# Nanobody variants against a putative TPR domain-containing protein from Roseibium

Target sequence: MAEKLAEENEVFVSEGAVASTPLTEEDCRALKSLAAYQLRYGETDEAIALLLVNRRLWPEDMDTLRLLAQALLKTGHTDAAETILDELDDLDPRAAKSDKPLLLRSVVLLRRMKMTEARKAFLQYLNRRRSKGGMHAR

Starting nanobody, numbered sequentially along the chain: EVQLVESGGGLVQPGGSLRLSCAASDYFFLIPEMGWYRQAPGKGREFVAAINFFGGTDYADSVKGRFTISRDNSKNTVYLQMNSLRAEDTAVYYCAAREFDIDSSTYWGQGTQVTVSS

Here is the predicted structure of the unmutated complex.
Amino acid sequence: MAEKLAEENEVFVSEGAVASTPLTEEDCRALKSLAAYQLRYGETDEAIALLLVNRRLWPEDMDTLRLLAQALLKTGHTDAAETILDELDDLDPRAAKSDKPLLLRSVVLLRRMKMTEARKAFLQYLNRRRSKGGMHAR
Amino acid sequence: EVQLVESGGGLVQPGGSLRLSCAASDYFFLIPEMGWYRQAPGKGREFVAAINFFGGTDYADSVKGRFTISRDNSKNTVYLQMNSLRAEDTAVYYCAAREFDIDSSTYWGQGTQVTVSS
Repeated sequence: MAEKLAEENEVFVSEGAVASTPLTEEDCRALKSLAAYQLRYGETDEAIALLLVNRRLWPEDMDTLRLLAQALLKTGHTDAAETILDELDDLDPRAAKSDKPLLLRSVVLLRRMKMTEARKAFLQYLNRRRSKGGMHAR
Repeated sequence: EVQLVESGGGLVQPGGSLRLSCAASDYFFLIPEMGWYRQAPGKGREFVAAINFFGGTDYADSVKGRFTISRDNSKNTVYLQMNSLRAEDTAVYYCAAREFDIDSSTYWGQGTQVTVSS
């Protein structure tokens, strides 16, 4: 699936007016799912490659940007991850303050030794996270 | 995926103390929340205590003042100091952790038996 999407994306991204098979929202979801699988169980560099393709083709897809920031942080690319998180803020400031982007921002801030800001973002993360599955941490 | 290794359970007399430990490994960045639950025979699993990465704690009313949760972020290890133990504290104690992941899953240890008996 990812290989087929990458081929169609390259055709779609080229300057040629080829409209026979533009990639769809279903293709975007499939690529994100494969990247998420690679991020959790496989190779993070492969996840990044898939997400960079997805970012080029769907530059405003919030899940793609979040997953990319996560993968970049996992591989130690804090500057690049911060850039992606800033793009999230610009595209949709309210979505950027949901639980997962807030935790990722907290990690960036921790790595930059900005402890007060990191704690603030982390507490916002906890407030947004659904915790009814077991824990009552505040 | 996150692995949780518990230790410190055992048999103790009423009024005694035990210290439970739980070490986490194979996590992404940090573990936002860690804690303890317990399950007595014939009962459902109940919350005991939790601690977040920055040290905020929460306790079940039944253990406040007797149990203290703490955490060492350099080792990703959570501790439960249990003082003034009572028969009703007898249960299997489970370590729990919430990690940042796509599923926002809660991970559980295998459990450690705590028995408070004369």

All structures and outcomes are computed rather than measured, with each mutation judged by how a structure prediction model rates the interface.

## 1. F29→K

F29→K in CDR1 scores far below the starting design, the initial baseline. The phenylalanine packs against target Q70, L73, K74, L104 and V107, whereas the lysine variant cannot be placed reliably. A charge probably suits this largely nonpolar patch poorly.

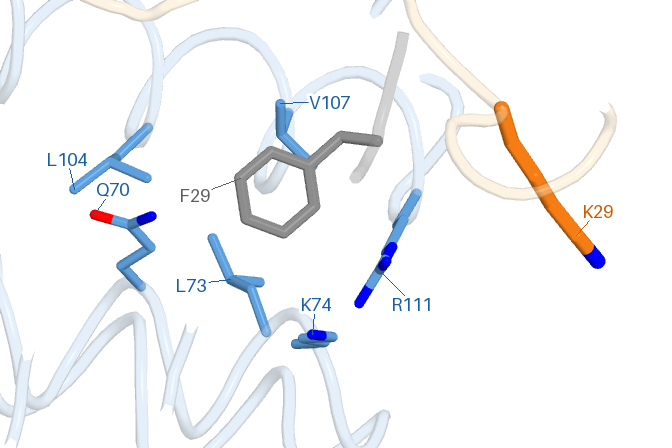
F29→K overlaid on the baseline pose near target L73, L104 and V107, with the old side chain gray, the new one orange and target residues blue. Here and below, any dashes link polar atoms that lie close in one sampled model; the text follows the consensus of the predictions, so the two can differ.

## 2. F53→Y/F54→L

With F53→Y/F54→L in CDR2, the nanobody is predicted to bind worse. Y53 keeps target L110 and F122. L54 still meets target R119 and F122, but trades A118 for L110 and loses a backbone hydrogen bond to R119. Either mutation could be responsible.

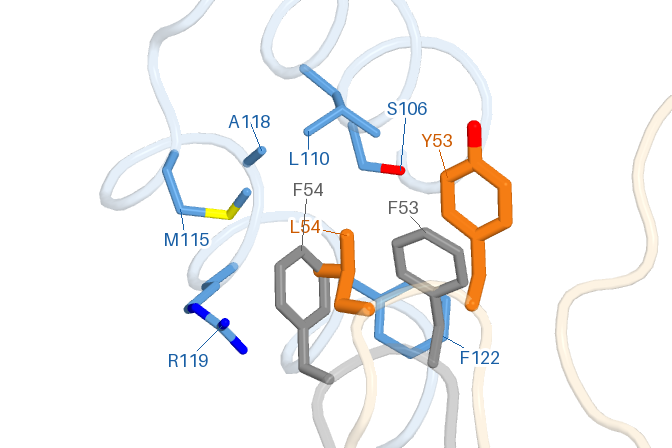
F53→Y/F54→L beside target L110, A118, R119 and F122.

## 3. E33→Q/F54→Q

E33→Q/F54→Q is much less likely to bind, by the model, which finds no dependable pose. In the baseline, CDR1 residue E33 rests against target L126, M135 and A137, and F54 covers target A118, R119 and F122. Losing the charge, the ring or both may matter.

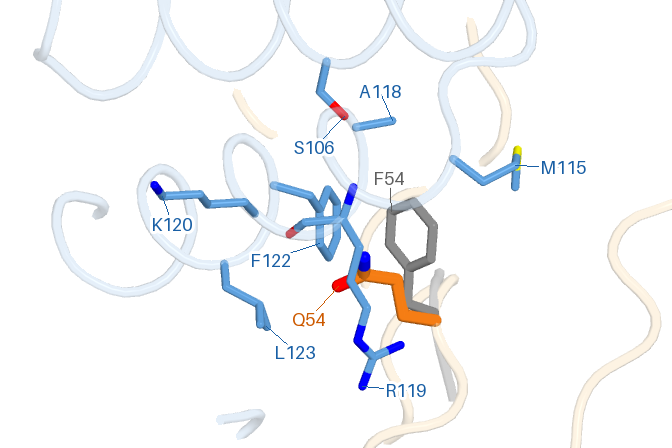
F54→Q overlaid on the baseline pose near target A118, R119 and F122.

## 4. F53→I

F53→I alone falls far below the baseline, and its placement is uncertain. Isoleucine is also hydrophobic, so the contact with target L110 and F122 may depend on the reach and flat face of a ring.

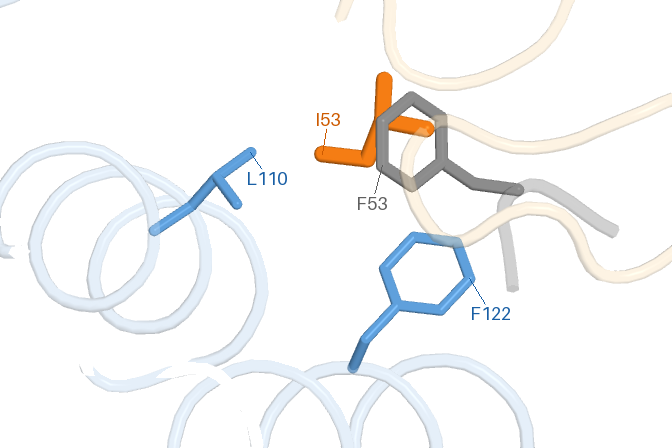
F53→I beside target L110 and F122.

## 5. E33→G

For E33→G, predicted binding is much worse, with no convincing arrangement of the complex. Glycine removes the side chain lying against target L126, M135 and A137, and may also loosen CDR1.

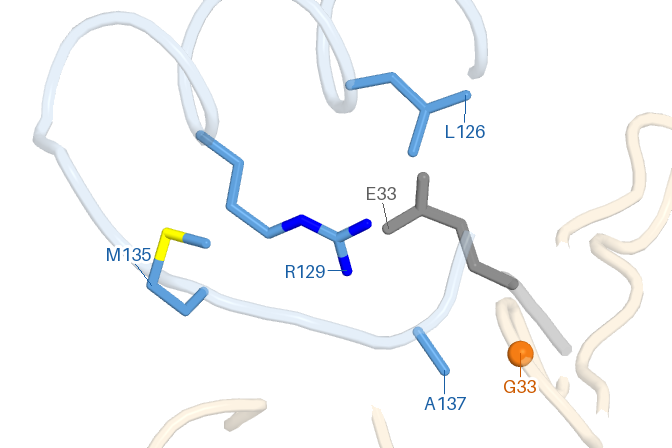
E33→G near target L126, M135 and A137.

## 6. F54→D

F54→D scores far below the baseline and yields no trustworthy pose. Although aspartate could in principle pair with target R119, it probably cannot replace the ring's packing on A118, R119 and F122.

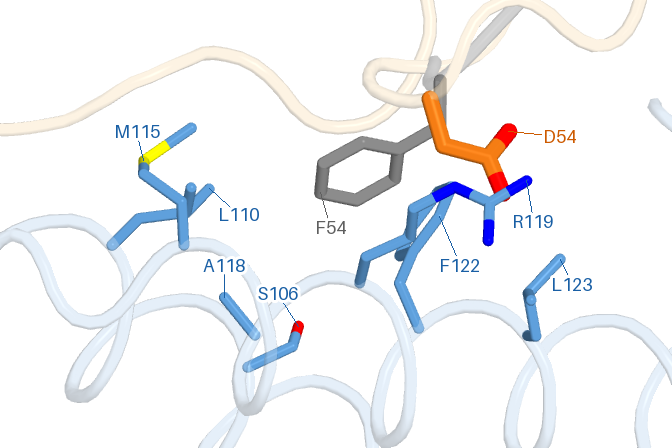
F54→D near target A118, R119 and F122.

## 7. L30→Q

L30→Q in CDR1 is predicted to bind worse. The leucine only grazes target L103, V107 and L110, and the glutamine only L110. The pose shifts, however, separating binder F29 from target L104 and V107, and binder P32 from target Y125. L30 may help position its neighbours.

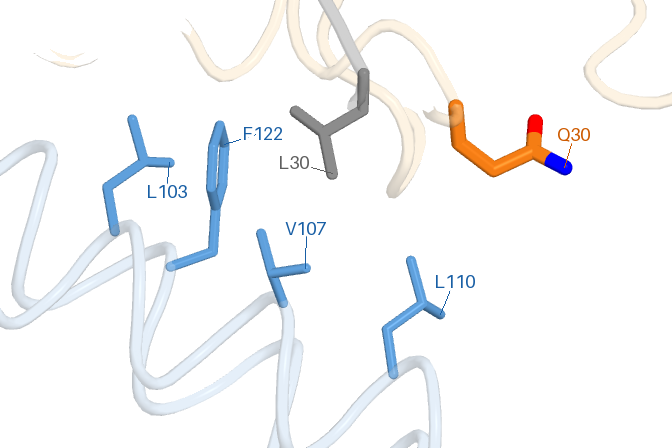
L30→Q near target L103, V107 and L110.

## 8. E33→W

By the model, E33→W is far less likely to bind, and no reliable pose emerges. Tryptophan may crowd target L126, M135 and A137. Since glycine also fares badly, this site plausibly needs glutamate's size, its charge or both.

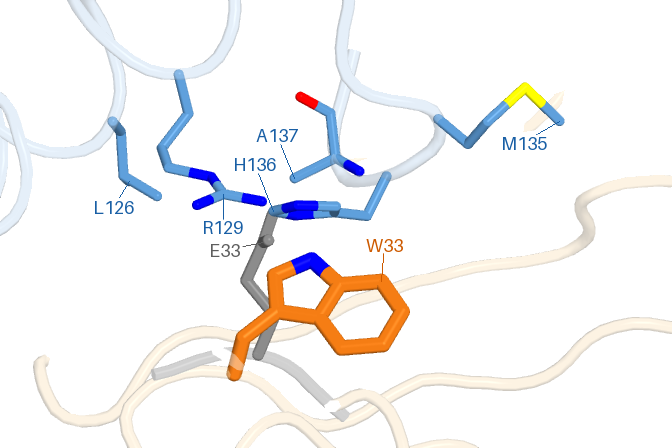
E33→W near target L126, M135 and A137.

## 9. F28→D/F29→G

F28→D/F29→G scores far lower than the baseline, leaving the pose unresolved. It removes two CDR1 rings: F28 from target L39 and K74, and F29 from the patch around target L73 and V107. Lost hydrophobic packing is a likely cause, though each mutation's share is unknown.

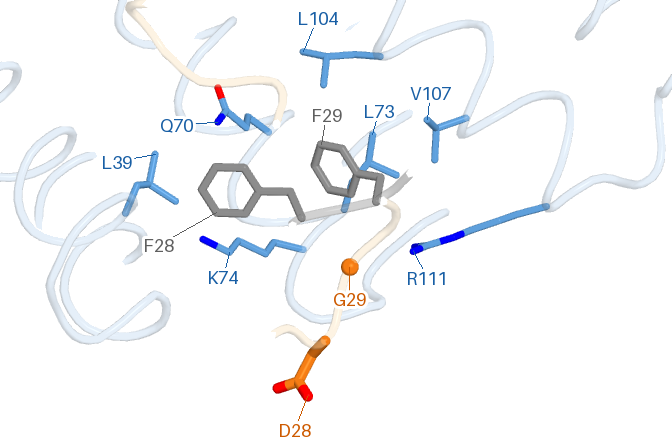
F28→D/F29→G near target L39, L73, K74 and V107.

## 10. F53→K

F53→K is predicted to bind much worse, and the model cannot settle on a pose. A flexible, charged side chain is probably a poor substitute for the ring against nonpolar target L110 and F122.

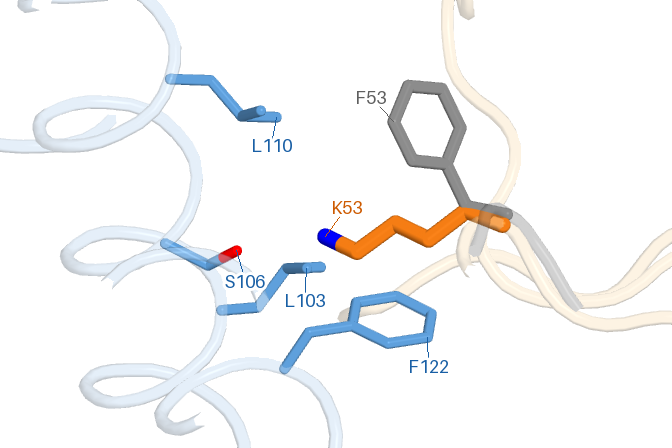
F53→K overlaid on the baseline pose near target L110 and F122.

## 11. F100→R/I102→Y

The CDR3 pair F100→R/I102→Y lands far below the baseline, without a credible pose. Binder F100 normally packs on target Q70, K100, L103 and L104, and binder I102 on target A36 and L67. Arginine may be repelled by target K100, or tyrosine may fit poorly.

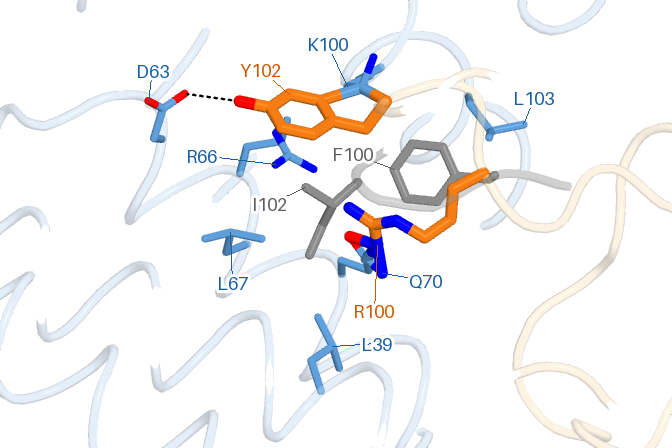
F100→R/I102→Y near target L67, Q70, K100 and L103.

## 12. R98→S

R98→S in CDR3 is predicted to bind better and becomes the baseline. The arginine packs on target R129 and M135, bringing two positive charges together, while serine only brushes these residues. Binder E99 gains a backbone hydrogen bond to R129, although binder I102 leaves target A36 and L67. Relief of charge repulsion plausibly outweighs the lost packing.

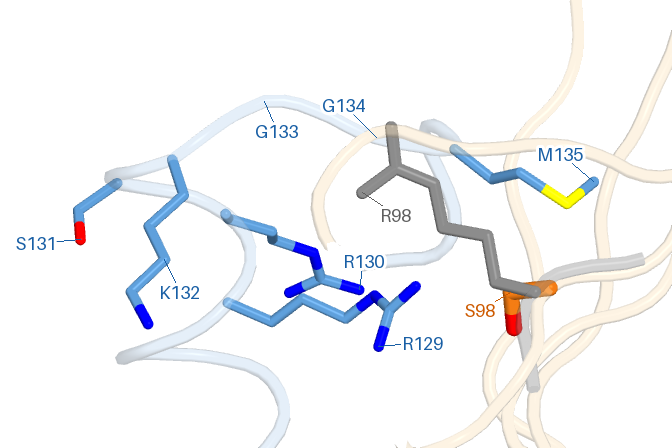
R98→S beside target R129 and M135.

## 13. F100→I/T106→L

F100→I/T106→L, both in CDR3, scores above the baseline and is carried forward. I100 retains the ring's contacts with target Q70, K100, L103 and L104. L106 packs against target M135, which threonine hardly reaches. Binder D26 and D103 gain backbone hydrogen bonds to target R40 and R129, respectively, while binder Y107 loses its hydrogen bond to R40. Better coverage of the methionine may help, but neither mutation is isolated.

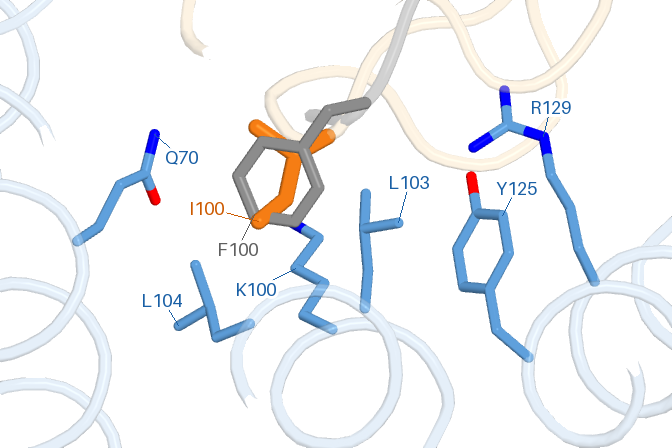
F100→I among target Q70, K100, L103 and L104.

## 14. N52→T/I100→L

N52→T/I100→L is less likely to bind than the new baseline, by the model. In CDR2, T52 preserves the packing on target F122 and L126. Binder L100 keeps target Q70, K100 and L103 but loses L104. Side-chain shape at 100 may matter, though T52 could also contribute.

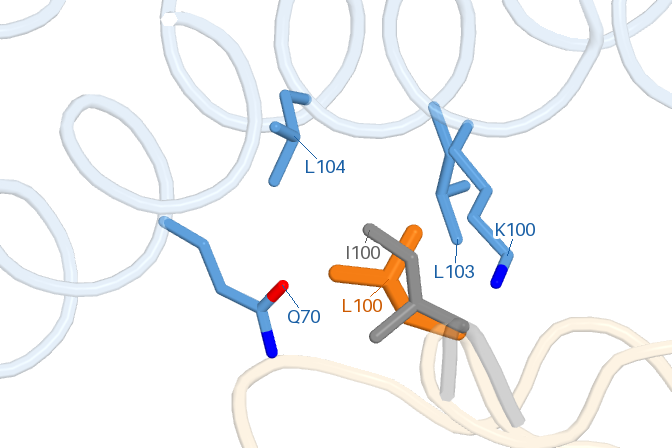
I100→L among target Q70, K100, L103 and L104.

## 15. S98→R/I100→F

Predicted binding is much worse with S98→R/I100→F, which restores two starting residues. R98 again sits near the like charge of target R129, and binder F100 lacks isoleucine's contact with target K100. Binder D26 and F28 lose target R40, and F28 also loses L39. New bonds, including a salt bridge from binder E33 to R129, apparently do not compensate. The result fits repulsion at 98 without isolating it.

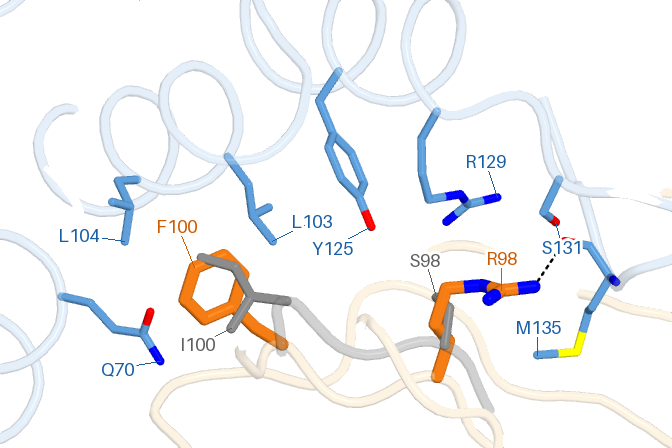
S98→R/I100→F near target L103, L104, R129 and M135.

## 16. D26→E/F28→T

D26→E/F28→T in CDR1 scores below the baseline. Neither new residue holds a stable contact, so the D26 backbone hydrogen bond to target R40 and the F28 packing on target L39, R40 and K74 disappear. Binder D101 also loses its salt bridge to R40. Despite some new contacts elsewhere, this edge of the interface seems less well anchored.

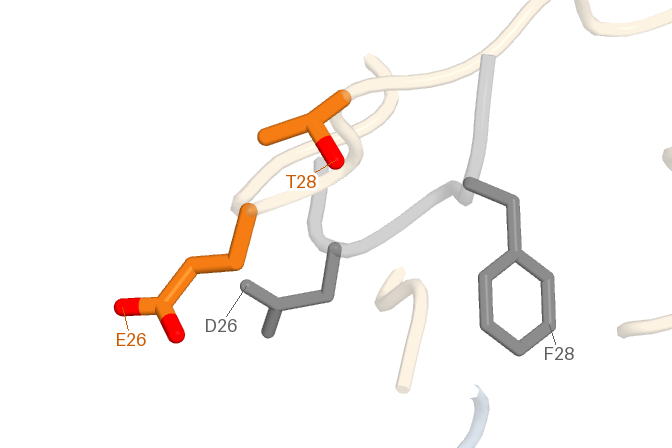
D26→E/F28→T with the baseline binder overlaid on the new pose, where no target residue is close enough to be drawn.

## 17. F53→L

The model rates F53→L far less likely to bind. Leucine keeps target F122 but loses L110. CDR1 contacts also rearrange, with binder F29 reaching L110 and binder F28 leaving target L39 and R40. As with isoleucine, hydrophobicity without a ring appears insufficient.

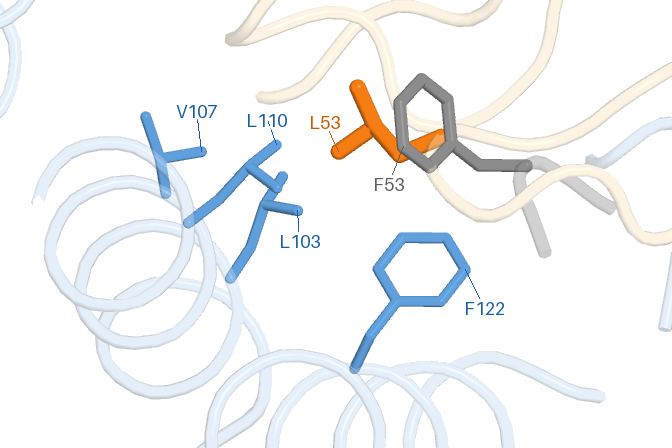
F53→L beside target L110 and F122.

## 18. Y27→Q/D101→W

Y27→Q/D101→W is predicted to bind much worse. In CDR1, Y27 only skims target R40, and Q27 makes no lasting contact. In CDR3, W101 packs on target R40 and Q70 and forms a backbone hydrogen bond to target K100, but gives up the salt bridge to R40. Binder D26 and F28 also lose R40. The missing charge pair may contribute, though Q27 could disturb CDR1 too.

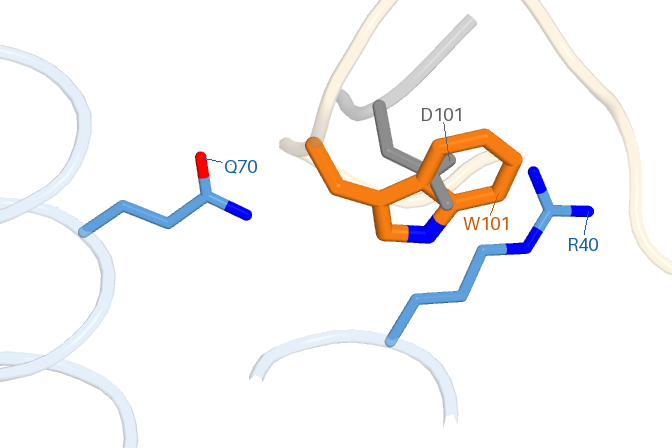
D101→W beside target R40 and Q70.

## Final design and target preferences

The best design is variant 13, which carries R98→S/F100→I/T106→L. It scores far above the starting nanobody, and its interface is predicted with confidence.

Final sequence: EVQLVESGGGLVQPGGSLRLSCAASDYFFLIPEMGWYRQAPGKGREFVAAINFFGGTDYADSVKGRFTISRDNSKNTVYLQMNSLRAEDTAVYYCAASEIDIDSSLYWGQGTQVTVSS

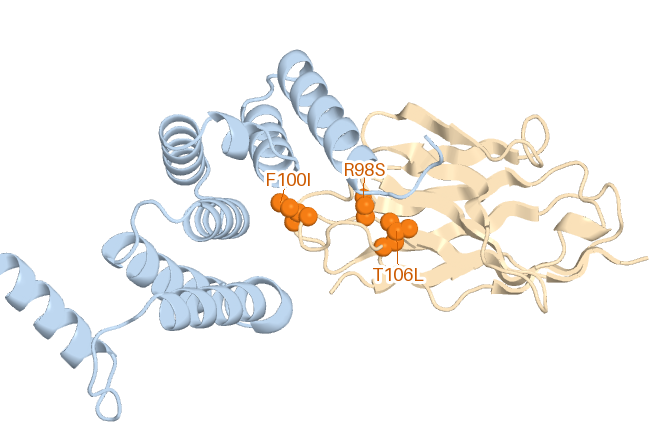
The final complex, with the target pale blue, the binder pale orange and the side chains changed from the start as orange spheres.

The predictions favor aromatic side chains against the target's helices: binder F29 on target L73, L104 and V107, F53 on L110 and F122, and F54 on A118, R119 and F122. The evidence is clearest at 53, where isoleucine, leucine and lysine each score far lower. Binder F28 also seems worth keeping, though it is only changed in pairs, as does L30 despite its light contact.

Near target R129 and M135, the model prefers small, neutral serine at binder position 98, and glutamate over glycine or tryptophan at 33. Hydrophobic binder I100 and L106 are favored as a pair, covering target L103 and L104, and M135, respectively. The final model also pairs binder D101 with target R40, and links CDR3 to target R129 through backbone hydrogen bonds.

The predictions argue against a positive charge at binder position 98 beside target R129, charged replacements for the rings at 29, 53 and 54, and mutations that dismantle the contacts around target R40.